Researcher: The target is an RNA polymerase sigma factor from Actinomycetota, or possibly one domain of it: MRRAKAGSLADFDALFHSHWPRAYRAAYLIVHDAAAAEDIAQEAFIAAIRALDRFDRRRPFGPWLHRIVVNRAIDWTRTRALRREVAGGGADESRDAAAPQEPTRPYSDELATALATLSAEHRAVIVLRHLLEYTPGEIAQLLDLPRGTVNSRLRRGLDQLEAELGEVEP

The starting design is an 83-residue minibinder: VSERHLRELDFVIARQIKVVRAVLRRNPRLSPERRELLERLLEELDRIRERVKEALDGDEDDFQELVEEFYDVREAIKEELRR

What does the site look like?

Modeller: It is mostly helical. The target offers a hydrophobic surface made of Leu9, Phe12, Phe16, Trp20, Phe45, Ile46, Ile49 and Leu52, bordered by polar residues that include Asp13, Glu38, Asp39, Gln42, Glu43 and Arg50. The binder lays its first and third helices across it. Every structure and every effect on binding described here is computed, not measured in an experiment.

Researcher: With the start as the running best, what does Arg4His do in the binder's first helix?

Modeller: Computed binding is about the same, so the swap is not kept. Arg4 rests against the target's Phe12, and histidine reaches both Phe12 and Leu9. Elsewhere, the binder's His5 gains packing and a backbone hydrogen bond with target Ile49, while its Arg74 loses packing against target Glu43 and Ile46. The gains and losses may cancel.

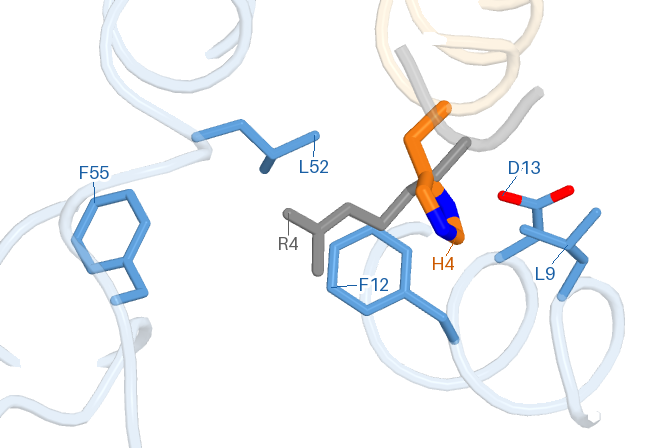
Arg4His, with the old side chain in gray, the new one in orange, and target Leu9, Phe12, Asp13, Leu52 and Phe55 in blue. Only one of the repeated predictions is pictured each time, with dashes for its possible hydrogen bonds; some don't hold up in repeat predictions, and the text doesn't count them.

Researcher: What about the binder's own Leu9, in the mutant Leu9Val?

Modeller: Predicted affinity falls sharply. The leucine only grazes the target's Ile49, and the mutant cannot be placed reliably, so the contacts do not explain the loss. Valine is shorter and less suited to a helix, which might unsettle the binder itself.

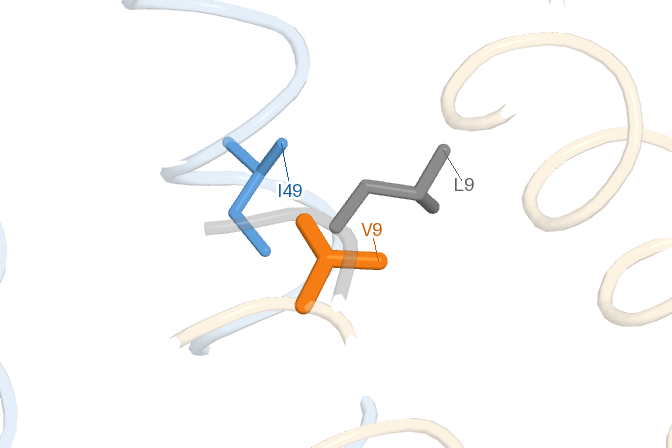
Leu9Val on the binder, beside target Ile49.

Researcher: How does Phe11Leu fare in the same helix?

Modeller: It is predicted to bind much more weakly. Phe11 sits among the target's His17, Trp20 and Phe45, and no dependable bound arrangement emerges with leucine. This cluster of rings probably needs a broad aromatic partner, which leucine cannot imitate despite being hydrophobic.

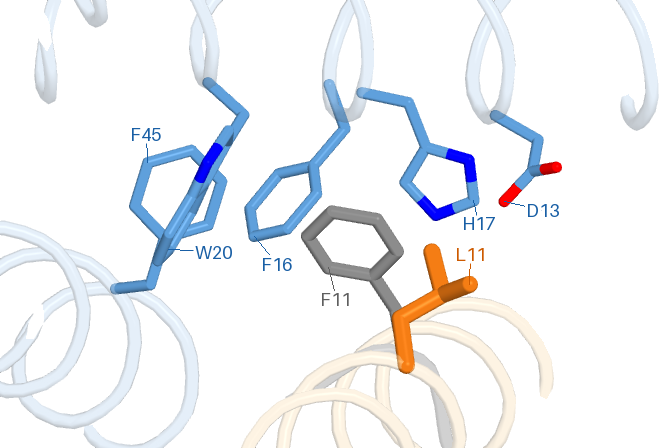
Phe11Leu laid onto the earlier pose, with target Phe16, His17, Trp20 and Phe45.

Researcher: And Arg15Ser, a turn further along?

Modeller: The calculation strongly disfavors it. Arg15 lies against the target's Trp20 and Gln42 and forms a salt bridge with Glu38. The mutant's placement is uncertain, but a short, neutral serine would be expected to supply neither the packing nor the charge pairing.

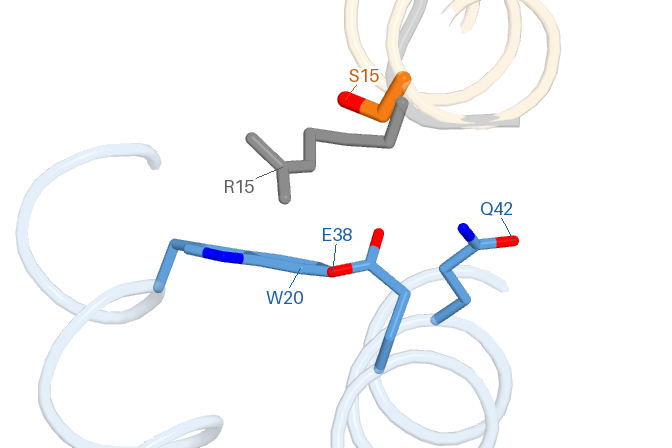
Arg15Ser laid onto the earlier pose, with target Trp20, Glu38 and Gln42.

Researcher: In the binder's third helix, what happens with Phe63Tyr?

Modeller: Computed binding goes down a long way. Phe63 leans on the target's Ile49, and the tyrosine mutant has no trustworthy docked structure. The only addition is a hydroxyl at the tip of the ring, which may be crowded or buried without a partner.

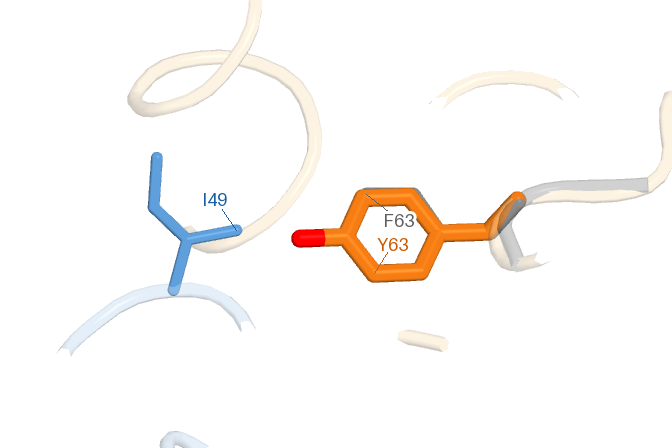
Phe63Tyr laid onto the earlier pose, with target Ile49.

Researcher: And Phe63Trp at that position?

Modeller: Predicted affinity rises, and this mutant becomes the running best. Where phenylalanine met the target's Ile49, tryptophan lies against Arg50. The binder's Arg4 gains contact with target Leu9 and a hydrogen bond to the backbone of Leu52. Its His5 picks up target Ile49, while its Val12 leaves target Ile46. A broad indole is a good partner for arginine, which may explain the gain, though the other adjustments could contribute. Size alone is therefore unlikely to be tyrosine's problem.

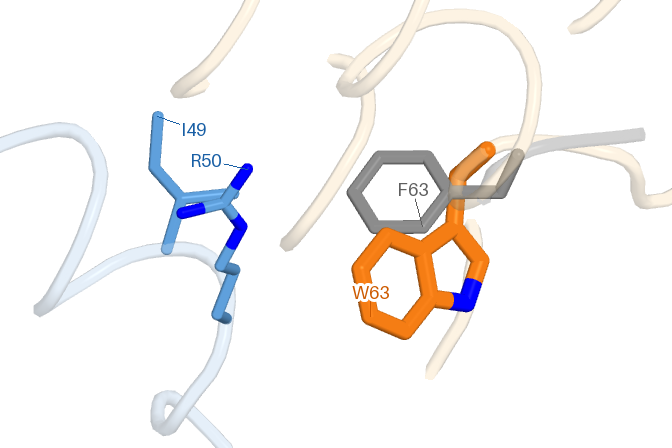
Phe63Trp, with the old binder laid onto the new pose, beside target Ile49 and Arg50.

Researcher: With Trp63 in place, what does Phe70Trp do further along that helix?

Modeller: The modelled interaction gets much weaker. Phe70 covers the target's Ile46, and with tryptophan the complex is poorly defined. I infer that this space fits a phenyl ring but not the larger indole, so the same swap can have opposite effects two turns apart.

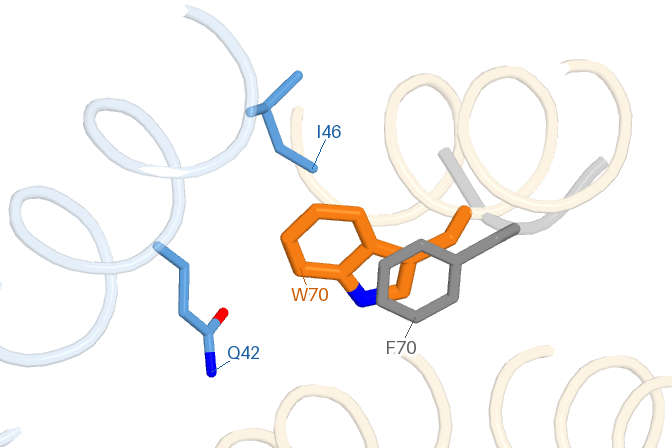
Phe70Trp beside target Gln42 and Ile46.

Researcher: What about Val1Glu, in the loop at the binder's N-terminus?

Modeller: Predicted affinity falls steeply. Val1 only brushes the target's Asp53, and the mutant has no clear position on the target. Repulsion between glutamate and Asp53 is possible, but so faint a contact does not account for so large an effect.

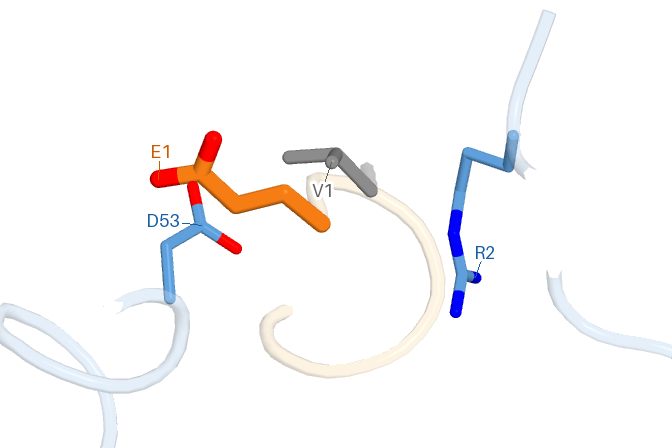
Val1Glu laid onto the earlier pose, with target Arg2 and Asp53.

Researcher: Back in the first helix, how does Arg15Leu compare?

Modeller: It is predicted to bind far more weakly than the running best. There, Arg15 touches the target's Trp20 and pairs with Glu38, whereas the leucine mutant gives no reliable complex. Leucine offers hydrophobic surface but no charge. Together with serine, it suggests that reach and positive charge matter here.

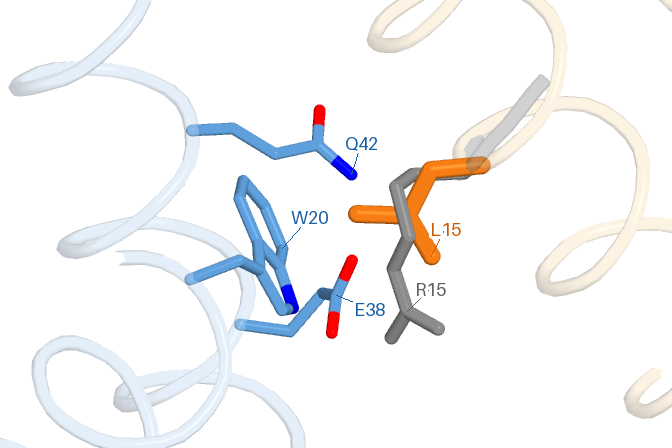
Arg15Leu laid onto the earlier pose, with target Trp20, Glu38 and Gln42.

Researcher: What does Arg74Leu do in the third helix?

Modeller: Computed binding goes down heavily. Arg74 forms salt bridges with the target's Asp39 and Glu43, hydrogen bonds to Gln42 and the Asp39 backbone, and lies along Gln42, Glu43 and Ile46. The mutant's geometry is unresolved, but a leucine side chain cannot make those polar links, which is the likely cost.

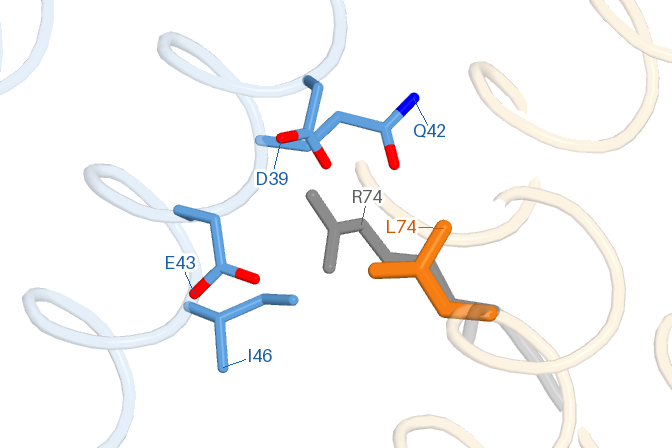
Arg74Leu laid onto the earlier pose, with target Asp39, Gln42, Glu43 and Ile46.

Researcher: And His5Phe, early in the first helix?

Modeller: That swap is strongly disfavored by the calculation. His5 nestles against the target's Ile49 and Leu52, yet phenylalanine yields no convincing bound structure despite those hydrophobic neighbours. With target Asp53 nearby, this spot may prefer a side chain capable of hydrogen bonding.

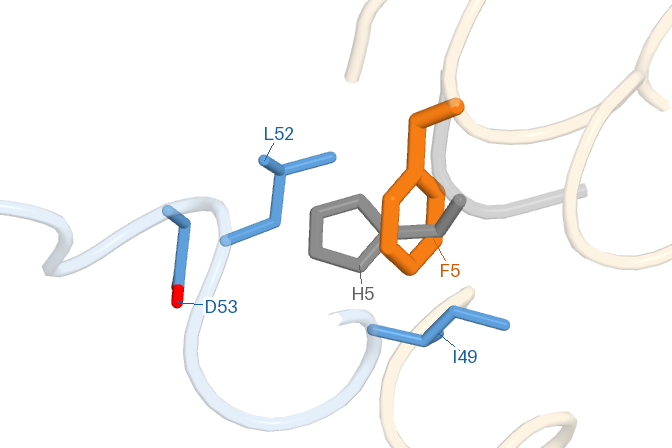
His5Phe beside target Ile49, Leu52 and Asp53.

Researcher: What happens with a small polar residue at binder position 74, Arg74Ser?

Modeller: The modelled interaction gets far weaker, and the mutant cannot be positioned with confidence. Serine can hydrogen bond, but it is probably too short to replace arginine's links to the target's Asp39, Gln42 and Glu43. Both swaps here point to a need for a long, positively charged side chain.

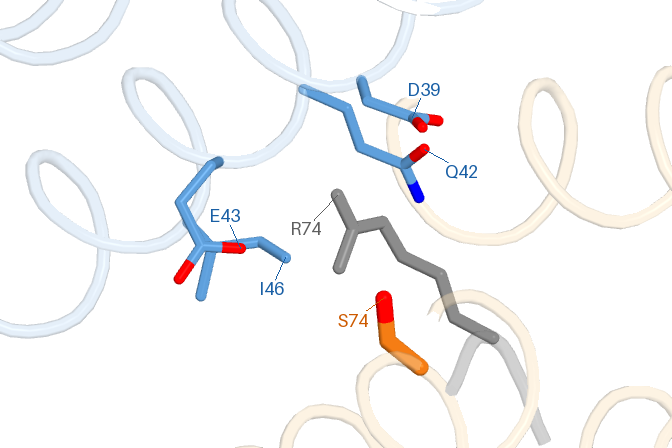
Arg74Ser beside target Asp39, Gln42, Glu43 and Ile46.

Researcher: How about Tyr71Val, a turn earlier in the third helix?

Modeller: Computed binding goes up by a wide margin, making Phe63Trp+Tyr71Val the running best. In the Trp63 design, Tyr71 hydrogen bonds to the target's Glu43 and touches both Glu43 and Ile46. Valine keeps only Ile46. The binder's Val12 gains contact with target Gln42, while its Arg4 lets go of target Leu52 and its Arg74 loses packing against Glu43 but keeps the salt bridge.

These changes are mostly losses, so they do not readily explain the gain. Perhaps a compact side chain covers Ile46 while letting the helices settle more comfortably.

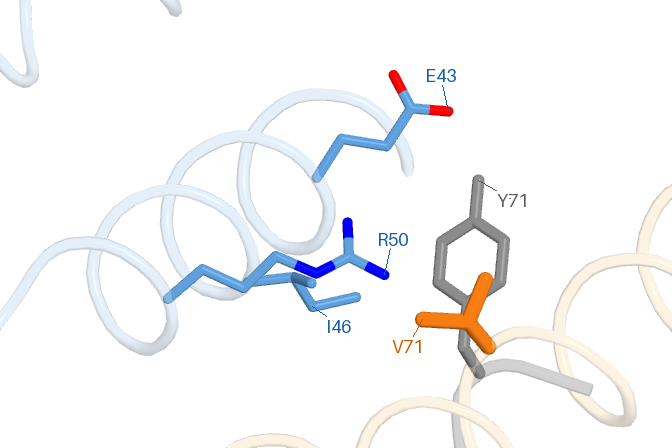
Tyr71Val beside target Glu43, Ile46 and Arg50.

Researcher: On that background, what does Arg4Leu do in the first helix?

Modeller: Predicted affinity is essentially unchanged, and Arg4 stays. Leucine keeps arginine's contacts with the target's Leu9 and Phe12 and adds Asp13 and Leu52. However, the binder's Arg7 loses its salt bridge to target Asp13, and its Glu8 comes away from target Phe12. As with histidine, the position seems tolerant.

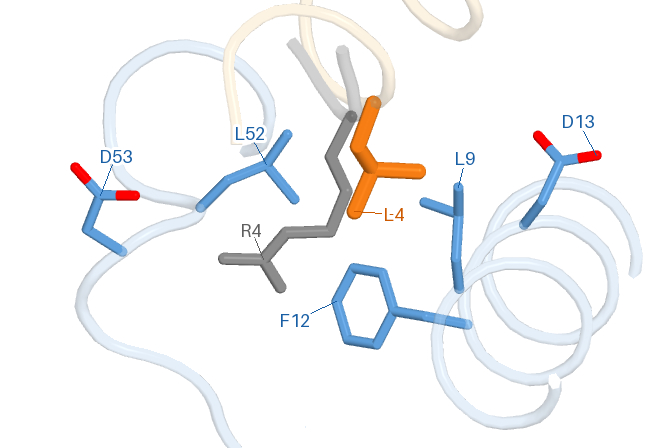
Arg4Leu beside target Leu9, Phe12, Asp13 and Leu52.

Researcher: And Phe11Asp, further along that helix?

Modeller: This mutant is predicted to bind much more weakly, with no well-defined complex. The ring that meets the target's His17, Trp20 and Phe45 gives way to a small, charged group that is costly to bury. Like the leucine result, this suggests that the patch wants an aromatic ring.

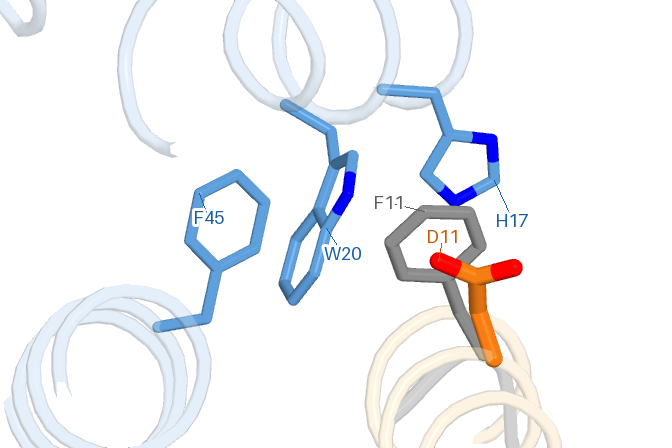
Phe11Asp laid onto the earlier pose, with target His17, Trp20 and Phe45.

Researcher: What about Glu3Gln, near the start of the helix?

Modeller: Computed binding holds about level, so the running best stands. Glu3 rests on the target's Leu9, whereas glutamine makes no lasting contact, and the binder's Glu8 also loses touch with target Phe12. Neither the charge at position 3 nor its contact appears to contribute much.

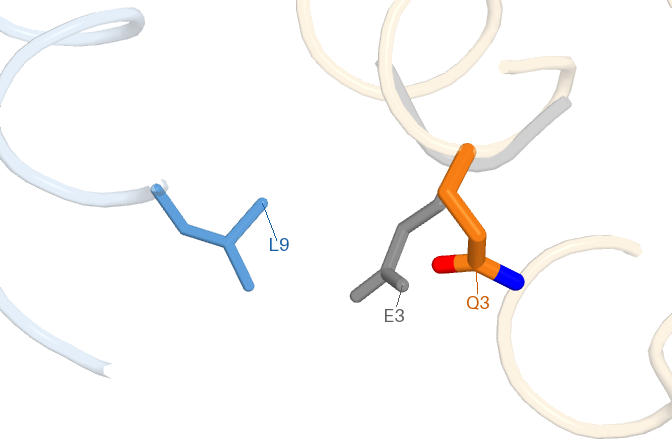
Glu3Gln beside target Leu9.

Researcher: How does His5Arg fare nearby?

Modeller: The calculation has no clear preference, and His5 is retained. Arginine keeps the contacts with the target's Ile49 and Leu52, adding a hydrogen bond to the Ile49 backbone and a salt bridge with Asp53. But the binder shifts. Its Arg4 trades target Leu9 for Phe16 and Leu52, its Arg7 loses the salt bridge to target Asp13, and its Glu8 leaves target Phe12. The new links may simply offset the lost ones. Tolerance of arginine, unlike phenylalanine, fits a preference for polar character here.

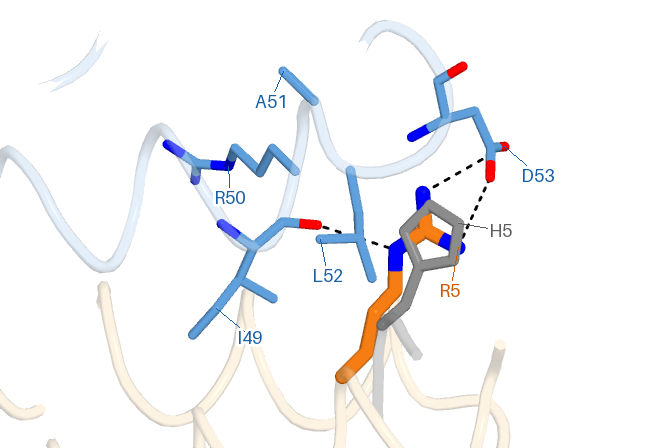
His5Arg beside target Ile49, Arg50, Leu52 and Asp53.

Researcher: Which design comes out best overall?

Modeller: Phe63Trp+Tyr71Val, which has a confidently modelled interface and is predicted to bind far more tightly than the start: VSERHLRELDFVIARQIKVVRAVLRRNPRLSPERRELLERLLEELDRIRERVKEALDGDEDDWQELVEEFVDVREAIKEELRR

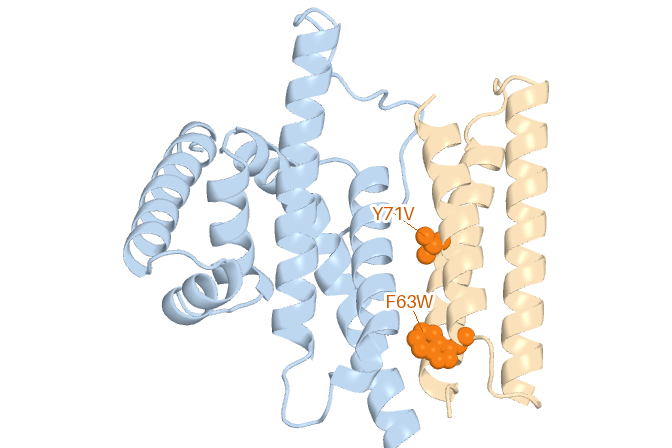
The whole final complex, with the target in pale blue, the binder in pale orange, and the side chains changed by Phe63Trp+Tyr71Val as orange spheres.

Researcher: What does this target want from a binder?

Modeller: The predictions favor closely fitted hydrophobic packing, flanked by long, positive side chains facing the target's acids. On the binder's first helix, that means aromatic Phe11 against target His17, Trp20 and Phe45, Arg15 paired with target Glu38, and histidine or arginine at position 5. Positions 3 and 4 accept the alternatives tried.

On the third helix, they favor Trp63 against target Arg50, Phe70 and a compact Val71 over target Ile46, and Arg74 linking target Asp39, Gln42 and Glu43.

They disfavor shorter, neutral replacements for the binder's Arg15 or Arg74, removing the ring at 11, and placing phenylalanine at 5, tyrosine at 63 or tryptophan at 70. They also argue against Val1Glu and Leu9Val, even though those binder positions make little contact with the target.